# Reading a Nanobody Interface on a DUF721 Domain Protein, One Change at a Time

## The surface under the binder

The nanobody covers two kinds of ground on its target, a DUF721 domain-containing protein from Wenzhouxiangellaceae. One is helical and mixes positively charged side chains with greasy ones. The other is a strand region lined mostly with small or greasy residues. Both the structures and the binding outcomes here are computed from models of the complex; nothing has been measured.

Target sequence: MEDKPERNLEQVASADRRLQKLIEAGRLFDRLDRLVQPTLPEPARGHIRVACIEGRCLVLAAGSPAWASRARLLADSVLETVNRQLPEPLEQTRVIVVESMAR

Starting nanobody sequence: QVQLQESGGGLVQPGGSLRLSCAASGLIYGVSAMSWYRQAPGKERELVATTLSYDGFTQYADSVKGRFTISRDNAKNTVSLQMNSLKPEDTAVYYCNLLNLVRGSIFNYWGQGTQVTVSS

Predicted starting complex, target first:
Amino acid sequence: MEDKPERNLEQVASADRRLQKLIEAGRLFDRLDRLVQPTLPEPARGHIRVACIEGRCLVLAAGSPAWASRARLLADSVLETVNRQLPEPLEQTRVIVVESMAR
Amino acid sequence: QVQLQESGGGLVQPGGSLRLSCAASGLIYGVSAMSWYRQAPGKERELVATTLSYDGFTQYADSVKGRFTISRDNAKNTVSLQMNSLKPEDTAVYYCNLLNLVRGSIFNYWGQGTQVTVSS
């Protein structure tokens, strides 16, 4: 029988640099997404989002293949917006399709 | 939903090497940490190695530093653990773990485990 996983996980998580870094990164990505949305053409808002950063690459999520094509066209503008908020600039973008994405 | 599939476990002599692999299926959206844990009989599960998708951060248990190397392919959502200079004390079930942060929610996924046995 396992120990109560939630308590053990929380104890490990409070001392765990891994979880702390994950939470800090997620807060950053949420903030960047909120900054990007008003810079998009109004029809694209919510259909193209900042998903995360991987190394020096900004990852954008698009709600369909059609929105992914538009995201690629907007990628340089989005990257510029994001880079104004970072101490070191990102160098590339990558677009993923997330068909279940809302807003 | 995400599913994790481990592979690469087996029986090996002391001083030998094994390479574990873990493939995540399903959509990983947002930032994630992929990790290897292990659990020997009668012991608590312990973190062996971890890496983040965001910045390449890695962390190792002291007992495996210099012998084990974690690597990750973000495009394929696959993590590997190269285990060199294996010792009998490394004998355990090794579990792949994915911790995924999506819009303020944390999702925690575990694989089924793969047995590593180091015995002469």

Residues are numbered sequentially along each chain, not by an antibody numbering scheme.

In the starting model, the binder's three variable loops (CDR1, CDR2 and CDR3) share the work. On the helical side, binder Thr50, Leu52, Asp55 and Phe57 meet target Arg17, Arg18 and Lys21, while binder Val31, Leu99 and Leu101 reach target Leu22 and its greasy neighbors. Binder Tyr54 bridges the two areas, touching target Ala25, Phe29 and Ile53 and pairing backbone to backbone with Gly55. Binder Tyr29 lies over target Ala51 and Ala61.

Each mutant below is compared with the parent, meaning the best design so far. Try answering each question before reading on.

## First looks at CDR1, CDR2 and CDR3

Q: Better, worse or a tie: how would you tag Tyr29Phe, a CDR1 change that removes only a hydroxyl group?

A: Worse, by prediction, so the parent stays. Tyr29 rests against target Ala51 and Ala61. The model places Phe29 too uncertainly to say what it touches. Tyr29 shows no hydrogen bond to the target that could be lost, so the contacts don't explain the drop.

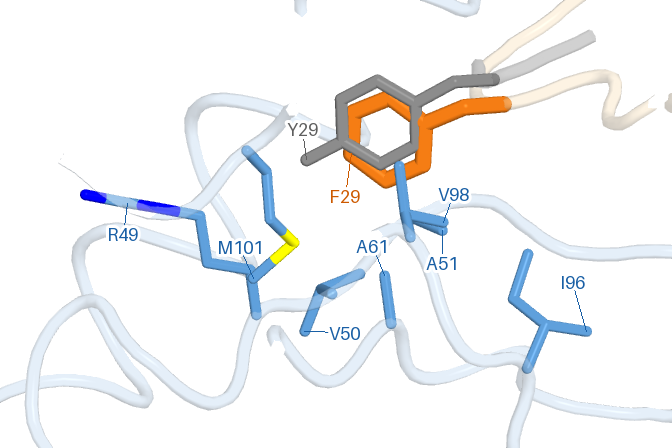
Tyr29Phe in close-up, with the old side chain in gray, the new one in orange and target residues, including Ala51, Ala61 and Val98, in blue. The close-ups each come from a single predicted structure, whose polar contacts are dashed; the text follows the consensus of the predictions, so the two can differ.

Q: Is the Gly104Leu mutant, with its greasy side chain added in CDR3, worth pursuing for binding?

A: Not for binding; the prediction is essentially unchanged, and the parent stays. Gly104 only grazes target Asp30, and Leu104 settles on nothing in particular. The likely reason is simple: a side chain that finds no partner adds little.

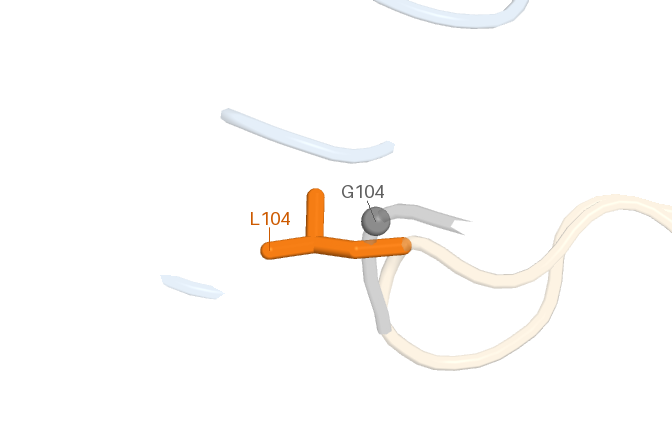
Gly104Leu in close-up, where no target residue is close enough to be drawn.

Q: Is it correct to say that Thr50Ile, in CDR2, outperforms the parent in binding the target?

A: Incorrect; it is predicted to underperform, and the parent stays. Thr50 sits against target Arg18, whereas the position of Ile50 is unclear in the model. Ile is bulkier than Thr and lacks its hydroxyl, which may suit a charged neighbor less well.

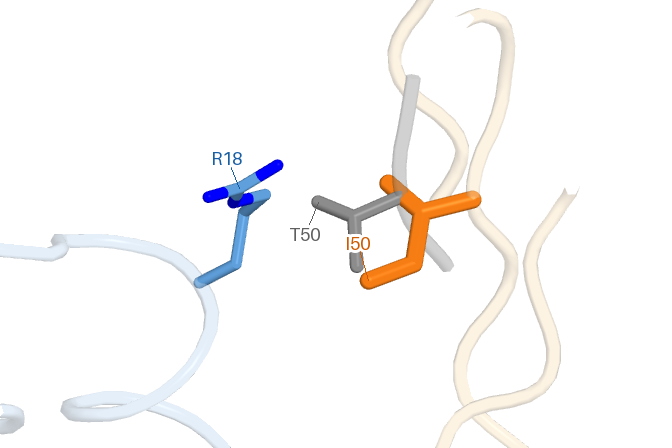
Thr50Ile in close-up, with target Arg18.

Q: Is Phe57Trp, which swaps one aromatic for a larger one in CDR2, bad news for binding?

A: No, good news: predicted binding rises, and this mutant becomes the parent. Phe57 lies along target Arg17 and Lys21. Trp57 keeps both and adds Arg18. A broad aromatic surface probably suits this cluster of positive charges.

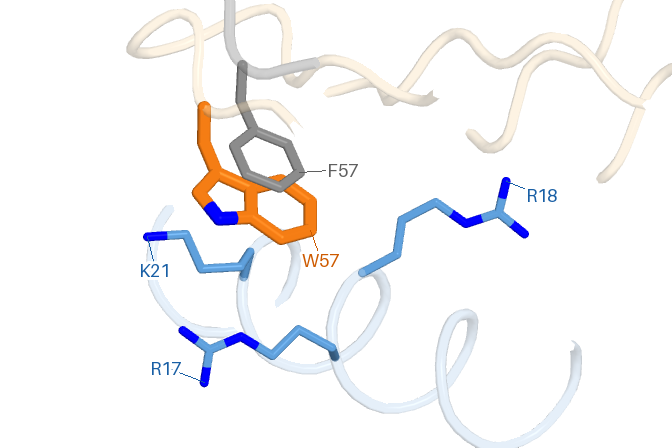
Phe57Trp in close-up, with target Arg17, Arg18 and Lys21.

## Position 29 and its companions

Q: How does Tyr29Arg/Leu99Ile, one change in CDR1 and one in CDR3, affect the binder compared with the parent?

A: It probably falls far short of the parent, which stays. Tyr29 covers target Ala51 and Ala61; Arg29 moves to Val98 and forms a hydrogen bond with Ser100. Ile99 keeps Leu99's contacts with Arg18 and Leu22, yet the whole binding pose shifts. A positive charge is likely a poor match for this mostly greasy patch, though the two changes can't be separated.

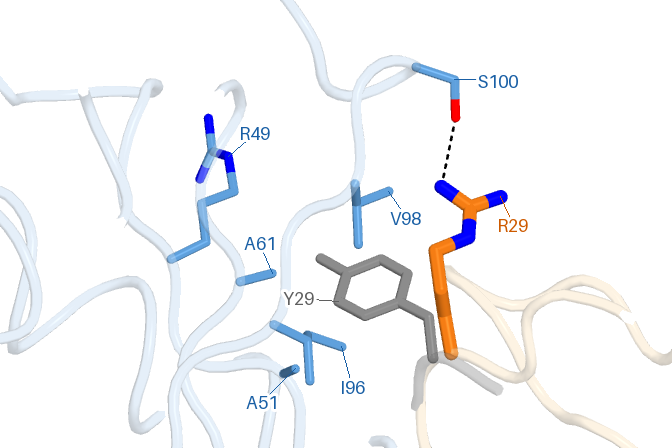
Tyr29Arg in close-up, with target residues including Ala51, Ala61, Val98 and Ser100.

Q: Does Tyr29Phe/Trp57Leu/Arg103Gly, spread over all three loops, compromise binding relative to the parent?

A: Yes, heavily, according to the prediction, and the parent stays. Before the changes, Tyr29 covers Ala51 and Ala61, Trp57 spans Arg17, Arg18 and Lys21, and Arg103 just reaches Met101, all on the target. None of the three replacements has a reliable position in the model. Leu57 has no aromatic ring to offer the positive charges, which may contribute, but the blame can't be divided.

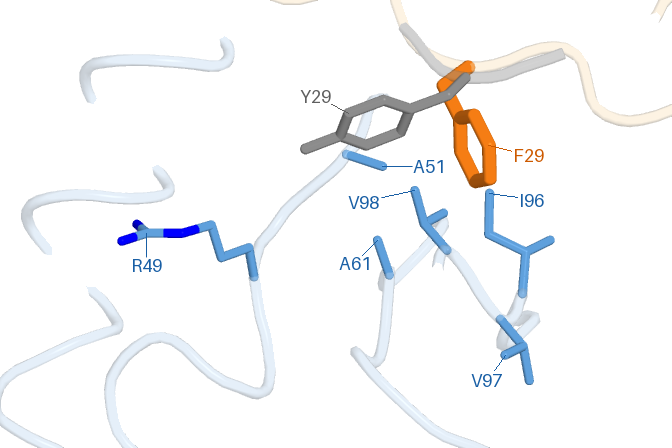
Tyr29Phe in close-up, laid onto the earlier design's pose, with target residues including Ala51, Ala61 and Val98.

Q: Better, worse or a tie: what tag fits Thr50Ile/Leu99Phe, in CDR2 and CDR3?

A: Far worse, by prediction; the parent stays. In this parent, Thr50 has only a light touch on target Arg18, while Leu99 nestles against Arg18 and Leu22. Neither new side chain is placed with confidence. Phe is larger than Leu and may not fit the same space, but the pair doesn't show which change matters more.

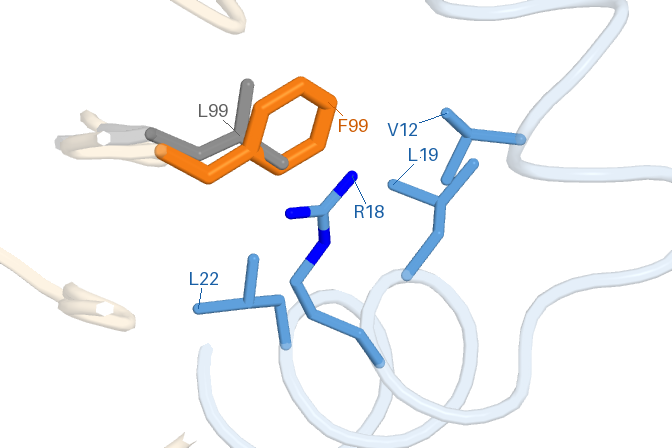
Leu99Phe in close-up, with target Val12, Arg18, Leu19 and Leu22.

## CDR2 against the charged helix, and its neighbors

Q: Is the Leu52Tyr mutant, which puts a larger, more polar side chain in CDR2, worth pursuing for binding?

A: No, it is predicted to bind far worse, and the parent stays. Leu52 sits on target Lys21 and Leu22. Tyr52 keeps both, adds Arg18 and forms a hydrogen bond to Arg18's backbone. Meanwhile, binder Trp57 loses its own contact with Arg18, perhaps because the bulkier Tyr52 crowds it. More contacts at one position need not mean a better interface.

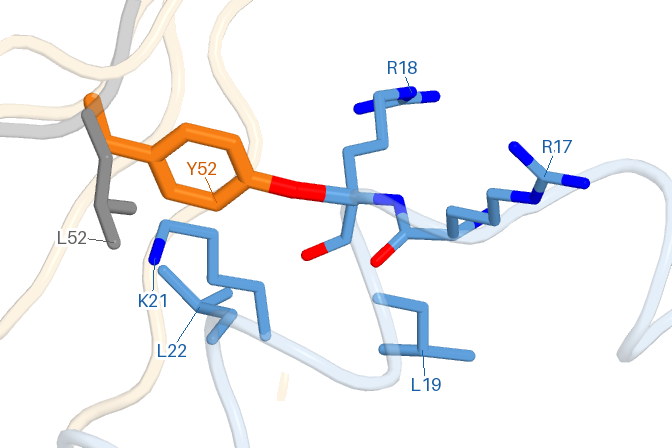
Leu52Tyr in close-up, with target residues including Arg18, Lys21 and Leu22.

Q: Is it correct to say that Tyr29Ser/Arg103Tyr, in CDR1 and CDR3, outperforms the parent?

A: Incorrect; it is predicted to underperform by a wide margin, and the parent stays. Ser29 trades Tyr29's cover of target Ala51 and Ala61 for slight contact with Ile96 and Val98. Tyr103 does gain a firm hold on Arg49 and Met101, where Arg103 had only a light touch on Met101. Elsewhere, binder Tyr54 loses its backbone pairing with Gly55, and binder Asn74 loses Glu54. Those wider losses plausibly contribute, but which change causes them is unclear.

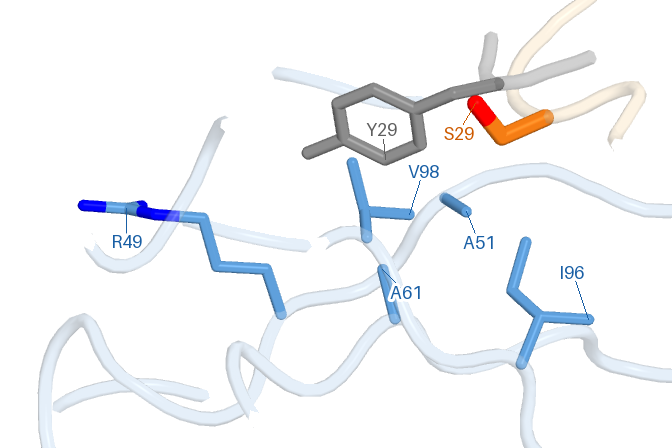
Tyr29Ser in close-up, with target residues including Ala51, Ala61, Ile96 and Val98.

Q: Is Val31Thr/Asp55Glu, a polar swap in CDR1 with a longer acid in CDR2, bad news for binding?

A: Yes, predicted binding suffers, and the parent stays. Thr31 holds the same target residues as Val31: Leu22, Ala25 and Phe29. Glu55 even forms a salt bridge with Lys21, which Asp55 only brushes in this parent. One possible reason for the loss is that Thr brings a polar hydroxyl to a greasy patch. The new salt bridge, at least, is not enough to rescue the pair.

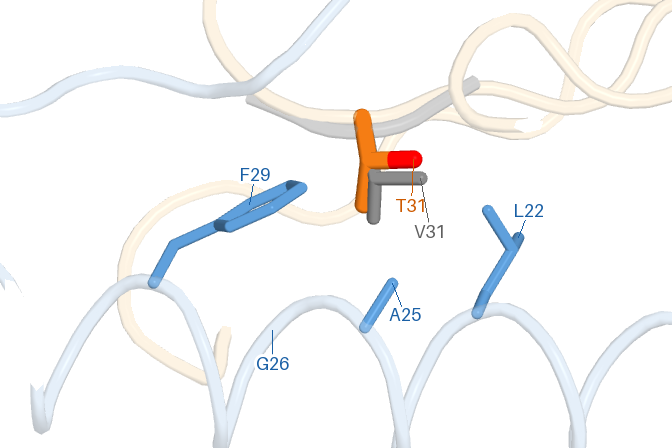
Val31Thr in close-up, with target Leu22, Ala25, Gly26 and Phe29.

## CDR1 on Leu22, CDR3 near Pro5

Q: How does Ser32Thr/Ala33Leu, two neighboring enlargements in CDR1, affect the binder compared with the parent?

A: It probably outperforms the parent and takes its place. Thr32 stays at the edge of target Leu22, as Ser32 does. Leu33 meets the same Arg18 and Leu22 as Ala33, but with a larger greasy side chain, which may cover Leu22 better. The contacts don't tell the whole story, because binder Ser35 and Asn97 lose hydrogen bonds to Arg18, and binder Leu99 loses its contact there too.

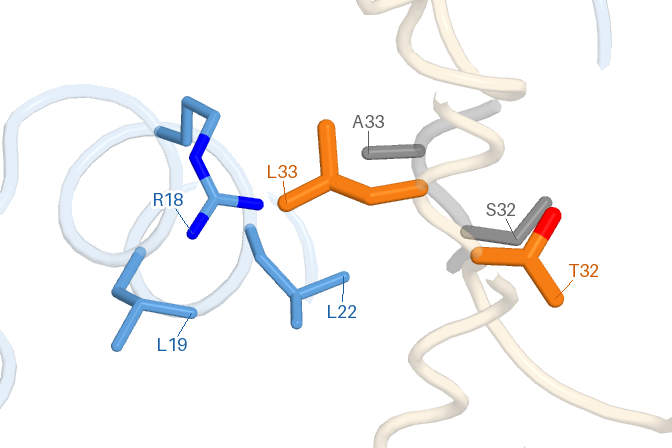
Ser32Thr and Ala33Leu in close-up, with target Arg18, Leu19 and Leu22.

Q: Does Tyr29Phe/Ser105Ala/Phe107Pro, one change in CDR1 and two in CDR3, compromise binding relative to the parent?

A: Yes, severely, by prediction; the parent stays. In this parent, Tyr29 leans on target Val98, and Phe29 moves to Ala51 and Ala61. Ser105 and Phe107 both rest on target Pro5, and neither replacement holds a steady contact. Losing Phe107's large aromatic side chain may matter, but no single change can be blamed.

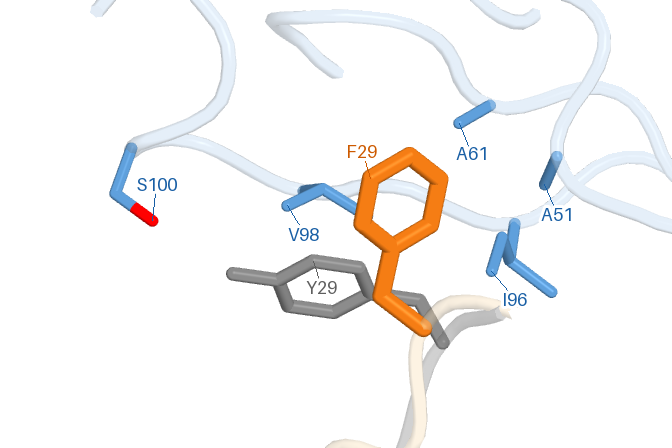
Tyr29Phe in close-up, with target residues including Ala51, Ala61 and Val98.

Q: Better, worse or a tie: where does Gly104Arg/Ser105Ala, both in CDR3, belong?

A: A tie, by prediction, so the parent stays. Arg104 finds no lasting partner, where Gly104 skims target Leu9. Ala105 gives up Ser105's contact with Pro5, and binder Ile106 drops its contact with Leu9. These contacts probably contribute little, since losing them together costs nothing noticeable.

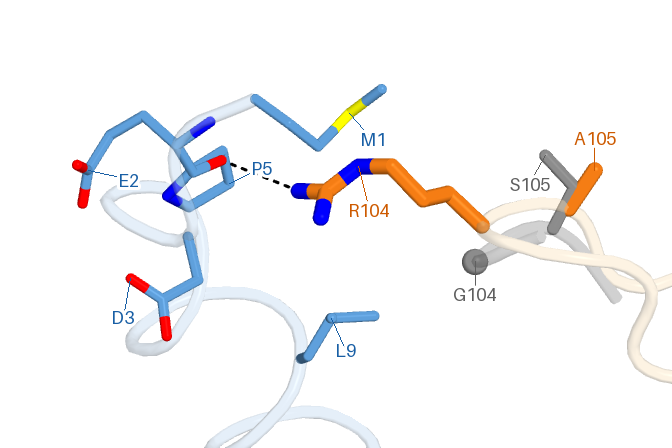
Gly104Arg and Ser105Ala in close-up, with target residues including Pro5 and Leu9.

Q: Is the Val31Pro/Asn100Leu/Ser105Ile mutant, with one change in CDR1 and two in CDR3, worth pursuing for binding?

A: Yes, it is predicted to bind better, and it becomes the parent. Pro31 keeps Val31's contacts with target Leu22, Ala25 and Phe29. Position 100 has no steady target contact before or after. Ile105 stays on Pro5 as Ser105 does, and binder Leu33 gains Leu19. Ile is larger and greasier than Ser, which may suit Pro5, but the gain belongs to the trio.

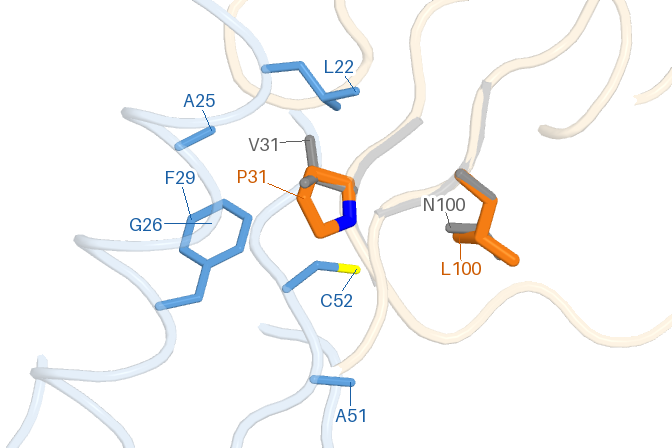
Val31Pro and Asn100Leu in close-up, with target residues including Leu22, Ala25 and Phe29.

## Tyr54 and the tip of CDR3

Q: Is it correct to say that Thr32Ser/Tyr54Arg/Leu101Val, touching all three loops, outperforms the parent?

A: Incorrect; it is predicted to underperform badly, and the parent stays. Tyr54 covers target Ala25, Leu28, Phe29 and Ile53 and pairs through its backbone with Gly55. Leu101 sits on Leu22, and Thr32 scarcely meets it. All three replacements are poorly defined in the model. A charged Arg is probably a weak substitute for Tyr on greasy ground, though the other changes may add to the loss.

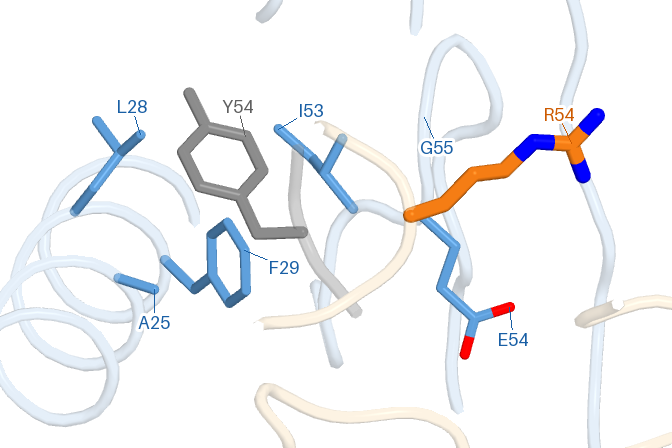
Tyr54Arg in close-up, laid onto the earlier design's pose, with target residues including Ala25, Phe29, Ile53 and Gly55.

Q: Is Tyr29Phe/Tyr54Arg, in CDR1 and CDR2, bad news for binding?

A: Yes, predicted binding suffers greatly, and the parent stays. Phe29 keeps Tyr29's contact with target Val98. Arg54 retains only Phe29 of the target, losing Ala25, Leu28, Ile53 and the backbone pairing with Gly55. The visible damage is at position 54, where a charge again replaces an aromatic ring, but Phe29 may also contribute.

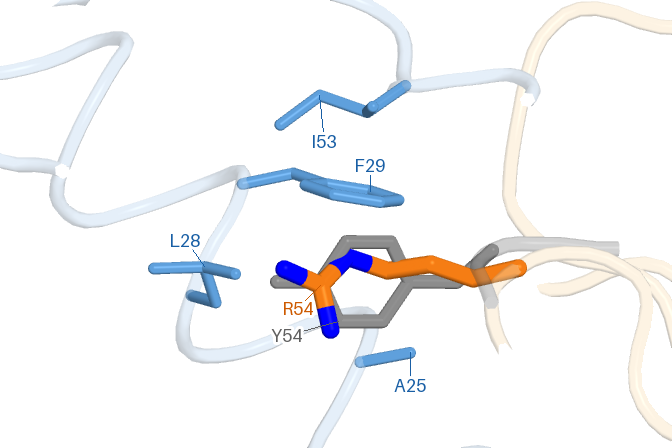
Tyr54Arg in close-up, with target Ala25, Leu28, Phe29 and Ile53.

Q: How does Tyr29Ala/Leu101Arg, a trimmed side chain in CDR1 and a new charge in CDR3, affect the binder compared with the parent?

A: It probably outperforms the parent and replaces it. Ala29 makes only slight contact with target Ala51, Ile96 and Val98, where Tyr29 leaned on Val98. Arg101 keeps Leu22, adds Gly26, forms a hydrogen bond to Gly26's backbone and makes a salt bridge with Asp30. It also sits near Arg27, an unfavorable pairing of like charges. Binder Ile106 gains Ile23. The attraction to Asp30 is a likely source of the gain, though the pair was not split.

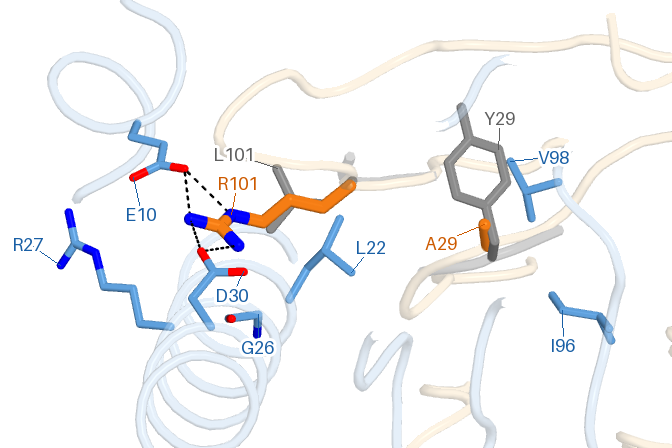
Tyr29Ala and Leu101Arg in close-up, with target residues including Leu22, Gly26, Arg27, Asp30 and Val98.

## The design that emerges

This last mutant is the best overall, and it is predicted to bind far better than the starting nanobody. It carries Tyr29Ala, Val31Pro, Ser32Thr, Ala33Leu, Phe57Trp, Asn100Leu, Leu101Arg and Ser105Ile.

Final nanobody sequence: QVQLQESGGGLVQPGGSLRLSCAASGLIAGPTLMSWYRQAPGKERELVATTLSYDGWTQYADSVKGRFTISRDNAKNTVSLQMNSLKPEDTAVYYCNLLLRVRGIIFNYWGQGTQVTVSS

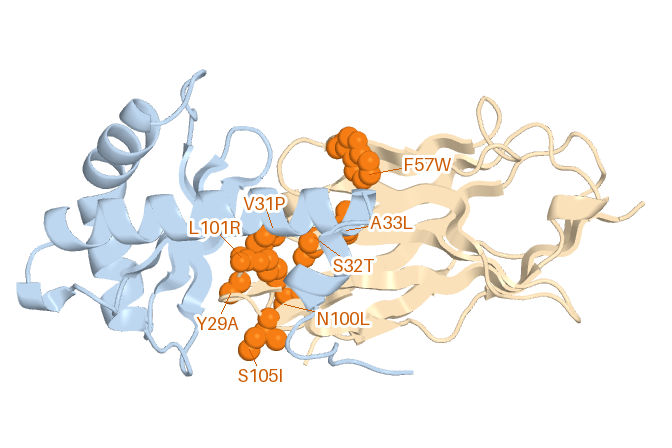
The whole final complex, with the target in pale blue, the binder in pale orange and the side chains that differ from the start as orange spheres.

## What this target wants from a binder

The predictions favor a broad aromatic at binder position 57, over target Arg17, Arg18 and Lys21. Phe57Trp is the clearest gain because it was tested alone. Beside it, they favor keeping Leu52 and Thr50: Tyr at 52 and Ile at 50 each lower predicted binding on their own.

At position 54, they favor Tyr, which covers target Ala25, Leu28, Phe29 and Ile53. Arg there accompanies a large loss twice, though always with other changes.

Around target Leu22, nonpolar side chains look best at positions 31 and 33. Pro31 and Leu33 both arrive in improved combinations, while Thr31 appears in a weaker one. At position 101, Arg can reach target Asp30, but its benefit is not isolated from Tyr29Ala.

Position 29 calls for caution. Phe alone is predicted to be worse, yet Ala appears in the best design, so neither size nor the missing hydroxyl gives a simple rule. Position 104 seems tolerant, and Ile105 is promising but untested alone.

What to avoid, on this evidence, is placing positive charge on the greasy patches without an acidic partner, crowding Trp57, or judging a change by its number of contacts alone.